# Shaping a nanobody against an ArsR family regulator

The target is a DNA-binding transcriptional regulator of the ArsR family, from Actinomycetes: MTHVADLHTVLAALAEPVRLEMTRRLFVTGEAVGCAALYDTVTKATASHHFKILREAGIVERHALGQGAAYTLRFEEVEAAYPGLLAAVLNAAPTR

The starting binder is a nanobody: EVQLVESGGGLVQAGGSLRLSCVASGIIVEKHQMAWYRQPPGNERDWVATILKSVALYADSVKGRFTVSRDNAKNTLYLQMNSLEPEDTATYYCWDTTSKIWGQGTLVTVSS

Co-folded model of the target and the binder:
Amino acid sequence: MTHVADLHTVLAALAEPVRLEMTRRLFVTGEAVGCAALYDTVTKATASHHFKILREAGIVERHALGQGAAYTLRFEEVEAAYPGLLAAVLNAAPTR
Amino acid sequence: EVQLVESGGGLVQAGGSLRLSCVASGIIVEKHQMAWYRQPPGNERDWVATILKSVALYADSVKGRFTVSRDNAKNTLYLQMNSLEPEDTATYYCWDTTSKIWGQGTLVTVSS
């Protein structure tokens, strides 16, 4: 069972623009099938690296879905650990 | 079975305001992740706002002008739209992200 990391680790995971946008998209969509829906400007290998960082920080969770994976935001767990953090960070981020 | 019914659309002059409503049945709006999308004429649906629990998130194009909210007693989601611009002209849709159900849409036309 993965818990939400300490604040430093969570903030570091969210500080990178690609990971911030991935997190924002997961909040908006609720679930993403495959990582391609969550990035536009990076390679698949780079996107997988970013998801690993988010998952290890306890921010996202990966599930098997058919041939690929689905990703969800661990909203309740992050909100419980750091009330108001996601709202402040995600609303401050430009959506381009 | 889940139904979402939007209302409150219409014609408004630039700078004006409208409040859209989305009345839900078959779900409890308070417990679901709810959203507004809009489809401008001839274009794809664009995300507008999402609300889950006490957290609301907005597209950059509407931040500061639009507010999503809900009335749990009426099982209703709202979109308050202020300072409307012609670019806000679209069919607005209520979306239940949790159950993946769309409403029928309500047309908003903003004239210059």

The site is largely helical, with a hydrophobic patch formed by target Phe27, Val28, Phe75, Ala87 and Leu90. Around it lie the target's acidic Glu76 and Glu79 and its polar Asn91. The nanobody approaches mainly through CDR2, its second binding loop, with help from CDR1 and the framework.

All structures and binding outcomes here come from computation, not measurement. Each mutant is built on the best design so far, the current lead, and compared with it. Residues are numbered sequentially along each chain, without an antibody numbering scheme.

## CDR2 and the hydrophobic patch

What does valine in place of Leu57 do? This CDR2 leucine rests against target Phe27, Leu90 and Asn91. The mutation is predicted to improve binding, and the mutant becomes the current lead. Valine keeps the contacts with Phe27 and Leu90 but lets go of Asn91, suggesting that a compact hydrophobic side chain fits more comfortably.

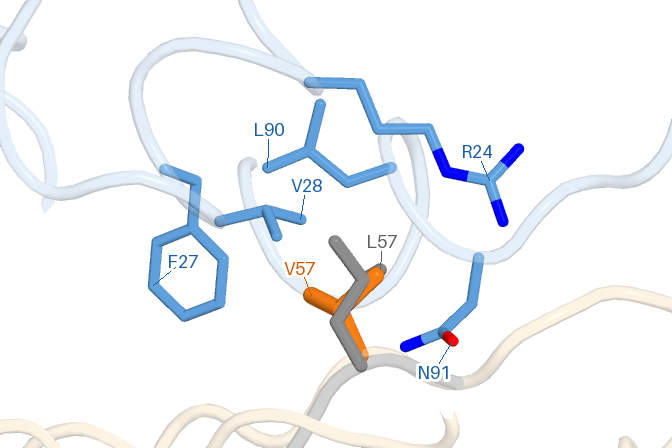
Valine (orange) in place of Leu57 (gray), with target residues including Phe27, Leu90 and Asn91 in blue. In every panel, a dashed line is a polar contact in that particular model; the text follows the consensus of the predictions, so the two can differ.

How about isoleucine in place of Val57, adding one carbon beside target Phe27 and Leu90? This is predicted to impair binding. Isoleucine reaches target Asn91, and binder Asp60 gains a hydrogen bond to target Thr95. Extra contacts do not guarantee a better fit, and the larger side chain may be harder to accommodate.

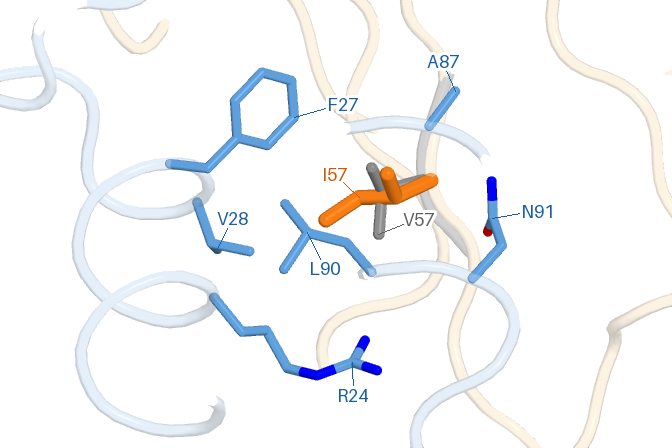
Isoleucine in place of Val57, near target Phe27, Leu90 and Asn91.

What happens with arginine in place of Val55 and aspartate in place of Thr97? Val55 in CDR2 sits against target Phe27, Phe75 and Ala87, while Thr97 in CDR3 grazes target Val28, Thr29 and Gly30. The pair is predicted to impair binding severely, and no reliable bound arrangement emerges. Bringing charge onto a hydrophobic patch may be costly, though either mutation could be responsible.

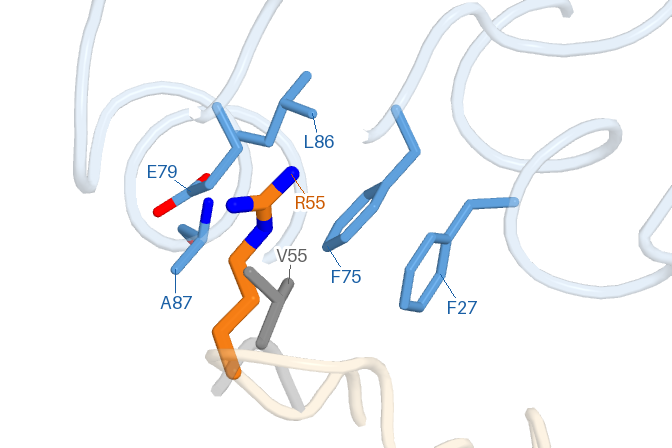
Arginine in place of Val55, overlaid on the earlier pose near target Phe27, Phe75 and Glu79.

## The polar borders of the patch

Can the binder take leucine in place of Tyr58? This CDR2 tyrosine hydrogen-bonds to target Asn91 through its backbone. The swap is predicted to impair binding. That bond survives, and binder Ser54 gains one to target Glu79, so the contacts do not explain the loss.

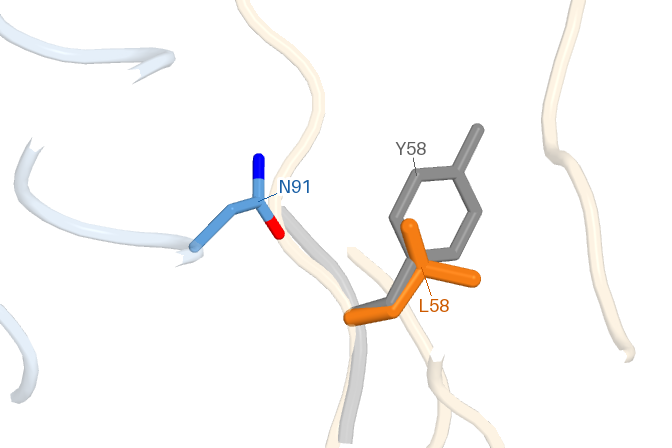
Leucine in place of Tyr58, beside target Asn91.

And arginine in place of Tyr58, at the same backbone link to target Asn91? It too is predicted to impair binding. Arginine finds no lasting partner on the target, and binder Lys63 stops leaning on Asn91. Perhaps tyrosine helps hold this stretch of the nanobody in shape.

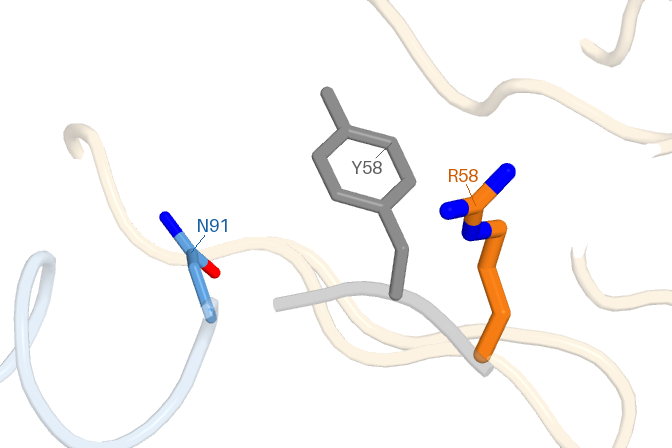
Arginine in place of Tyr58, beside target Asn91.

What if arginine in place of Val55 comes with aspartate in place of Ser99? The valine covers target Phe27, Phe75 and Ala87, whereas the CDR3 serine has no consistent contact. This mutant is predicted to impair binding greatly and cannot be placed on the target with confidence. Suspicion falls on Arg55 in this setting, since both aspartate pairings share it, but it is not tested alone.

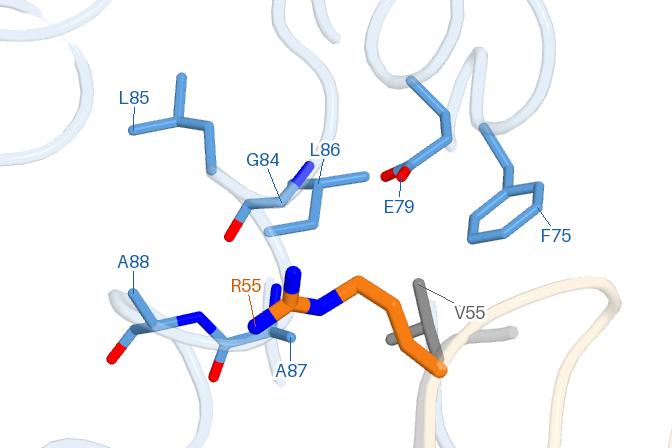
Arginine in place of Val55, overlaid on the earlier pose near target Phe75, Glu79 and Ala87.

How does arginine in place of both Lys53 and Tyr58 fare? Lys53 in CDR2 touches target Phe75 and forms a salt bridge with Glu76, and the Tyr58 backbone bonds to target Asn91. The combination is predicted to impair binding. Arg53 reproduces lysine's contacts, the Arg58 backbone bonds to target Arg24 instead, and binder Lys63 again loses its packing against Asn91. Losing the tyrosine may be explanation enough.

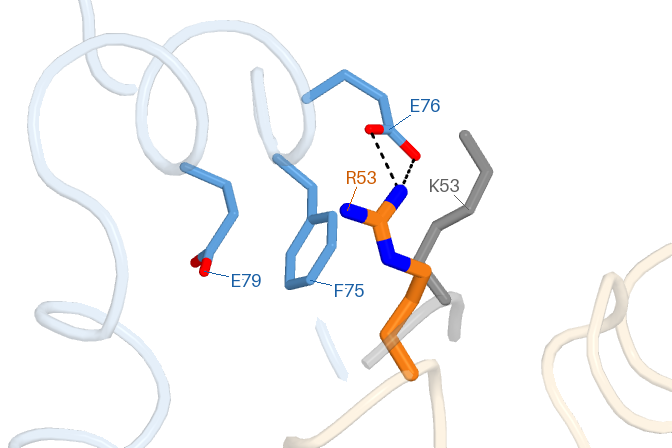
Arginine in place of Lys53, near target Phe75, Glu76 and Glu79.

## The loops around target Phe27 and Phe75

What comes of isoleucine in place of Thr50, asparagine in place of Ser54, and threonine in place of both Val55 and Ala59? Within CDR2, Thr50 meets target Phe27, Ser54 brushes Glu79, Val55 covers the hydrophobic patch, and Ala59 has no regular partner. Together they are predicted to impair binding.

Ile50 adds target Val28 and Thr55 adds a hydrogen bond to Glu79, while Asn54 and Thr59 make no lasting contact. Binder Gln33 loses its bond to the Val28 backbone, possibly through crowding, but the four effects cannot be separated.

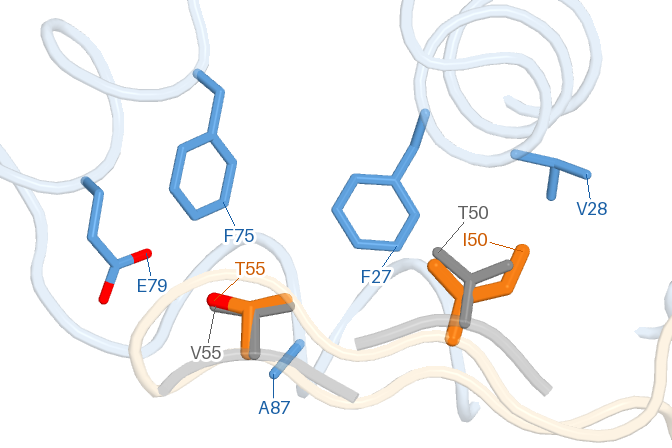
Threonine in place of Val55 and isoleucine in place of Thr50, near target Phe27, Val28 and Glu79.

What about arginine in place of each of Gln33, Leu52 and Val55, plus aspartate in place of Thr97? Gln33 in CDR1 bonds to the backbone of target Phe27 and Val28. Leu52 and Val55 in CDR2 both lie against target Phe27 and Phe75, and Thr97 skims the stretch around target Thr29. The set is predicted to improve binding, and all four mutations enter the current lead.

Arg52 keeps both aromatic contacts and hydrogen-bonds to the backbone of target Leu26 and Phe27. Arg55 lies along target Phe75, Gly84 and Ala87 and forms a salt bridge with Glu79. Arg33 rests on target Gly30, Asp97 stays peripheral, and binder Thr50, Val57 and Asp60 pick up contacts.

Arginine plausibly suits this border because its stem covers hydrophobic surface while its tip reaches polar partners. Arg55 and Asp97 fare badly as a pair, so they appear to need the mutation at 52, 33 or both.

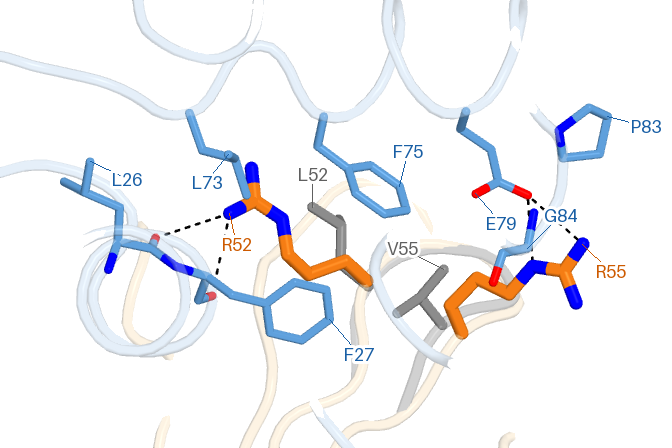
Arginine in place of Val55 and Leu52, near target Leu26, Phe27, Phe75 and Glu79.

What follows from glycine in place of both Arg33 and Lys53? The arginine touches target Gly30, and the lysine touches target Phe75 and Glu76. Removing both side chains is predicted to improve binding, and this mutant takes over as the current lead.

Gly33 has no stable contact and Gly53 only grazes Phe75. Binder Val57 now reaches target Asn91, while Arg52 gives up its bond to target Leu26. The glycines may let the loops settle better. With Arg33 dispensable, Arg52 looks the likelier support for Arg55.

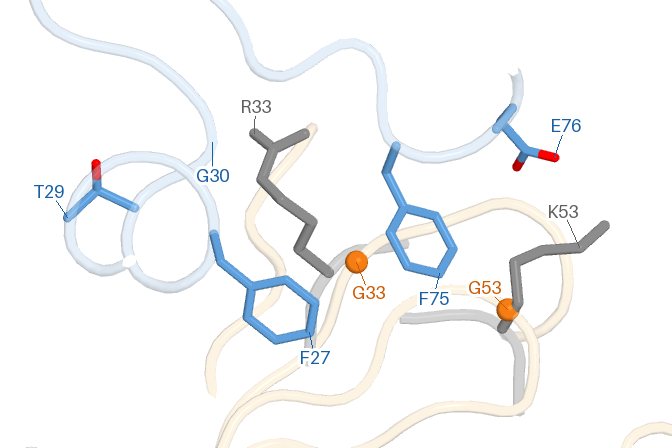
Glycine in place of Arg33 and Lys53, near target Gly30, Phe75 and Glu76.

## The surface from target Glu79 to Asn91

How does alanine in place of Val57 perform? The valine now nestles among target Phe27, Ala87, Leu90 and Asn91. Trimming it is predicted to impair binding sharply. Alanine retains only Phe27, probably leaving a hydrophobic space underfilled.

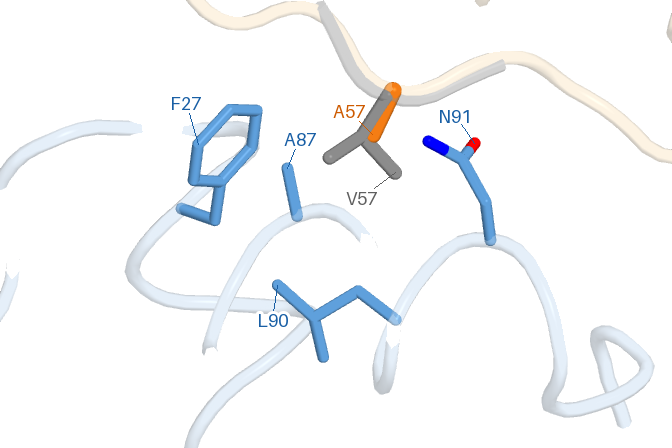
Alanine in place of Val57, near target Phe27, Ala87, Leu90 and Asn91.

What is the effect of histidine in place of Arg55 with asparagine in place of Tyr58? Arg55 spans target Phe75, Gly84 and Ala87 and pairs with Glu79, while the Tyr58 backbone holds target Asn91. The mutations are predicted to impair binding markedly. Asn58 keeps the backbone bond, but histidine manages only contact with Ala87 and a hydrogen bond to Glu79. Lost reach and charge probably matter, as may the missing tyrosine.

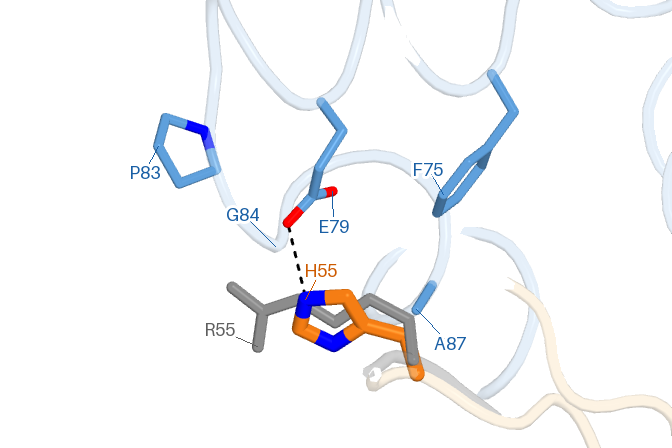
Histidine in place of Arg55, near target Phe75, Glu79 and Ala87.

What if the binder carries tyrosine in place of Thr50, glycine in place of Arg52, leucine in place of Arg55 and valine in place of Asp97? Thr50 and Arg52 meet target Phe27, both arginines touch Phe75, Arg55 pairs with Glu79, and Asp97 skims target Thr29 and Gly30. This is predicted to impair binding heavily, leaving no trustworthy model of the complex. Removing both arginines is a plausible cause, though not an isolated one.

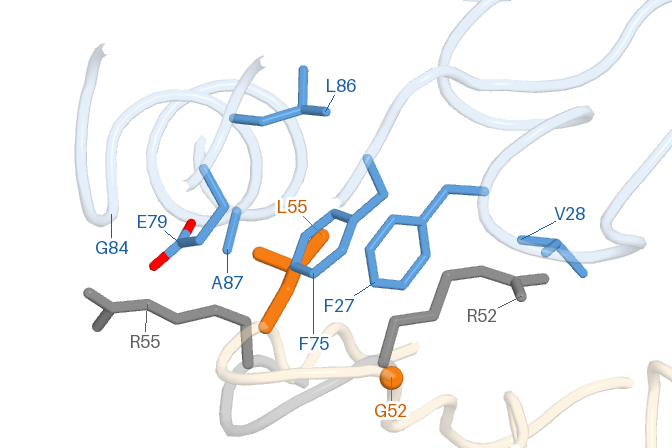
Leucine in place of Arg55 and glycine in place of Arg52, overlaid on the earlier pose near target Phe27, Phe75 and Glu79.

What about restoring valine in place of Arg55 and threonine in place of Asp97? Arg55 supplies the salt bridge to target Glu79, and Asp97 lies at the fringe by target Thr29. The reversal is predicted to impair binding.

Val55 returns to target Phe27, Phe75 and Ala87, and binder Thr97 and Trp95 meet Thr29. However, the salt bridge goes, along with Val57's contact with Ala87 and Asp60's hydrogen bond to target Thr95. The same charged pair that hurts the earlier lead helps this one, so its value seems to depend on its neighbors.

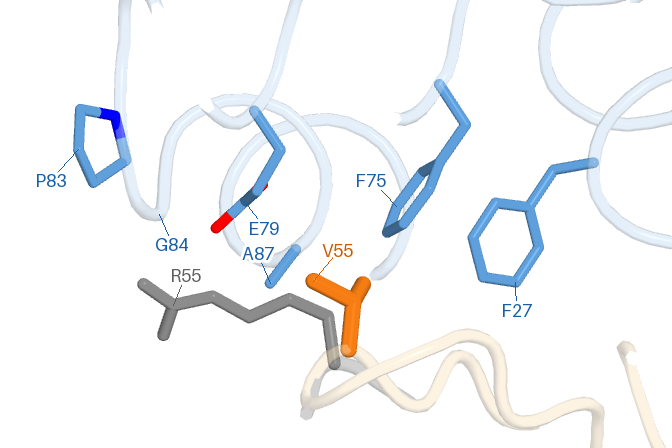
Valine in place of Arg55, near target Phe27, Phe75 and Glu79.

## The CDR2 face over target Phe27

How does the binder respond to isoleucine in place of Thr50 and threonine in place of Lys100? Thr50 contacts target Phe27, and Lys100 in CDR3 just reaches target Thr29. The pair is predicted to impair binding greatly. Ile50 adds target Val28, Thr100 has no firm contact, binder Asp97 meets target Gly30, and binder Lys63 no longer sits near the like charge of target Arg24. These mostly benign shifts leave the result unexplained.

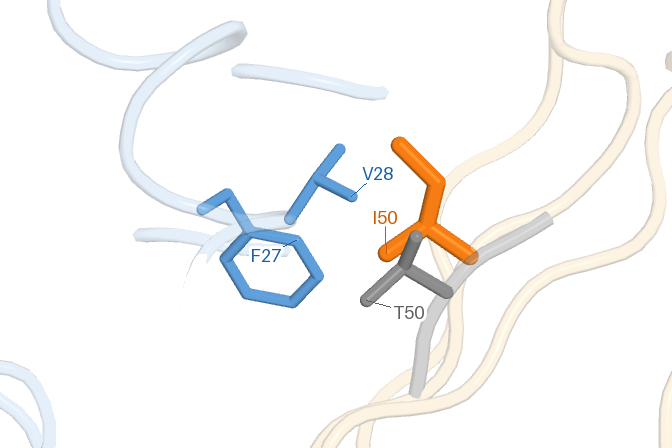
Isoleucine in place of Thr50, near target Phe27 and Val28.

What do tryptophan in place of Arg52 and isoleucine in place of Ala56 bring? Arg52 lies on target Phe27 and Phe75 and bonds to the Phe27 backbone, while Ala56 uses its own backbone to bond to target Asn91. They are predicted to impair binding severely, with no dependable placement on the target. Tryptophan may be unable to mimic arginine's flexible polar tip, or isoleucine may crowd the loop.

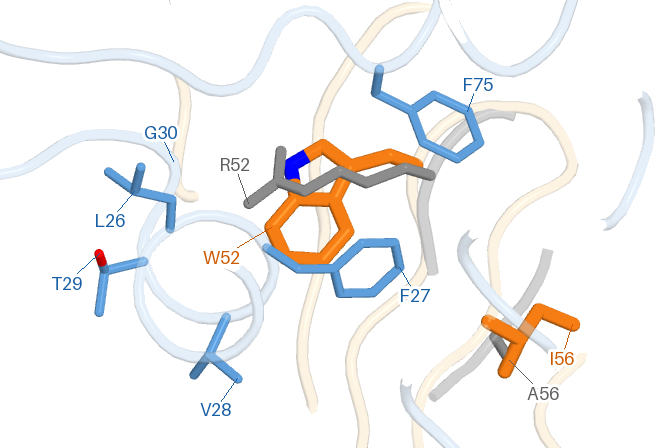
Tryptophan in place of Arg52 and isoleucine in place of Ala56, overlaid on the earlier pose near target Leu26, Phe27 and Phe75.

Where do aspartate in place of Gly53 and proline in place of Val57 lead? Gly53 brushes target Phe75, and Val57 sits among target Phe27, Ala87, Leu90 and Asn91. The mutations are predicted to impair binding strongly, and the bound geometry is uncertain. Proline could distort the backbone facing Asn91, and aspartate could be repelled by the target's nearby glutamates.

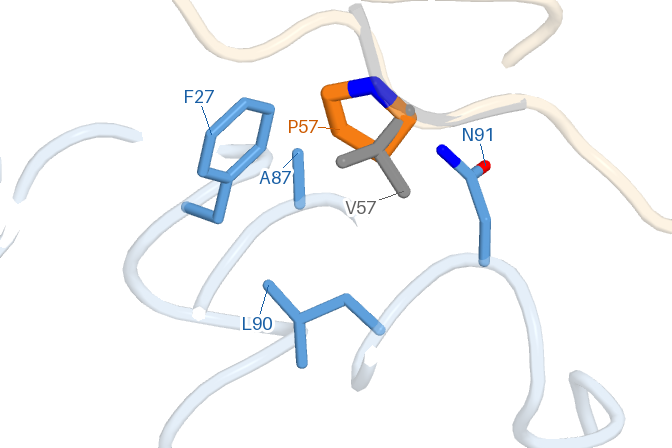
Proline in place of Val57, overlaid on the earlier pose near target Phe27, Leu90 and Asn91.

What happens with leucine in place of Thr50 and glutamine in place of Tyr58? The threonine rests on target Phe27, and the tyrosine's backbone bonds to target Asn91. This pair is predicted to impair binding by a wide margin, and no convincing complex forms. Both may contribute, as every mutant altering either position falls behind its lead.

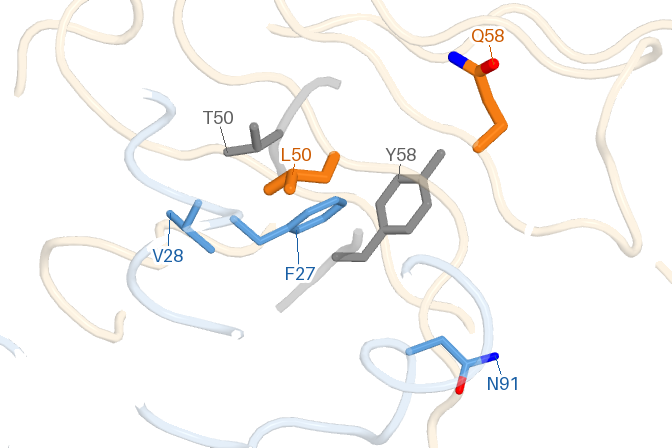
Leucine in place of Thr50 and glutamine in place of Tyr58, overlaid on the earlier pose near target Phe27, Val28 and Asn91.

## The whole interface

The best design carries Gly33, Arg52, Gly53, Arg55, Val57 and Asp97, which together are predicted to improve binding greatly over the start.

Its sequence is: EVQLVESGGGLVQAGGSLRLSCVASGIIVEKHGMAWYRQPPGNERDWVATIRGSRAVYADSVKGRFTVSRDNAKNTLYLQMNSLEPEDTATYYCWDDTSKIWGQGTLVTVSS

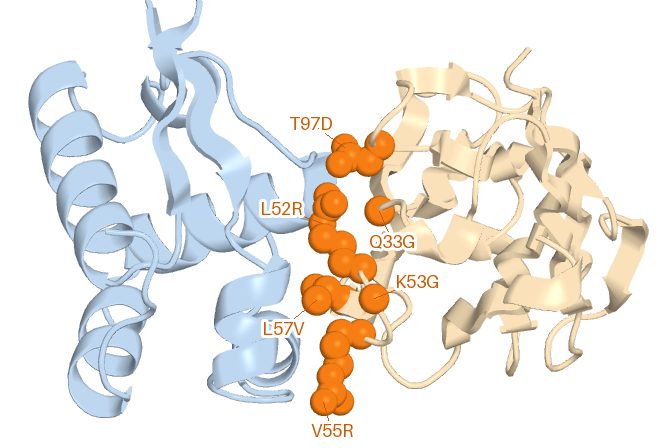
The final complex, with the target in pale blue, the binder in pale orange and side chains that differ from the start as orange spheres.

The predictions favor a CDR2 that covers the target's hydrophobic patch and reaches its polar rim. Binder Arg52 lies on target Phe27 and Phe75 and bonds to the Phe27 backbone, while Arg55 pairs with target Glu79. Arg55 is favored only in designs that also carry Arg52. Binder position 57 prefers a compact hydrophobic side chain, with valine ahead of leucine, isoleucine and alanine, and glycines are favored as a pair at 33 and 53.

Around this core, the backbones of binder Ala56 and Tyr58 hold target Asn91. From the framework, Trp47 meets target Val28, Asp60 bonds to target Thr95, and Lys63 bonds to the target backbone at Asn91 and Ala93.

The predictions argue for keeping the binder's Tyr58 and, less directly, its small Thr50. On the evidence of combined mutations, they also discourage replacing either interface arginine, adding bulk at 56 or putting proline at 57.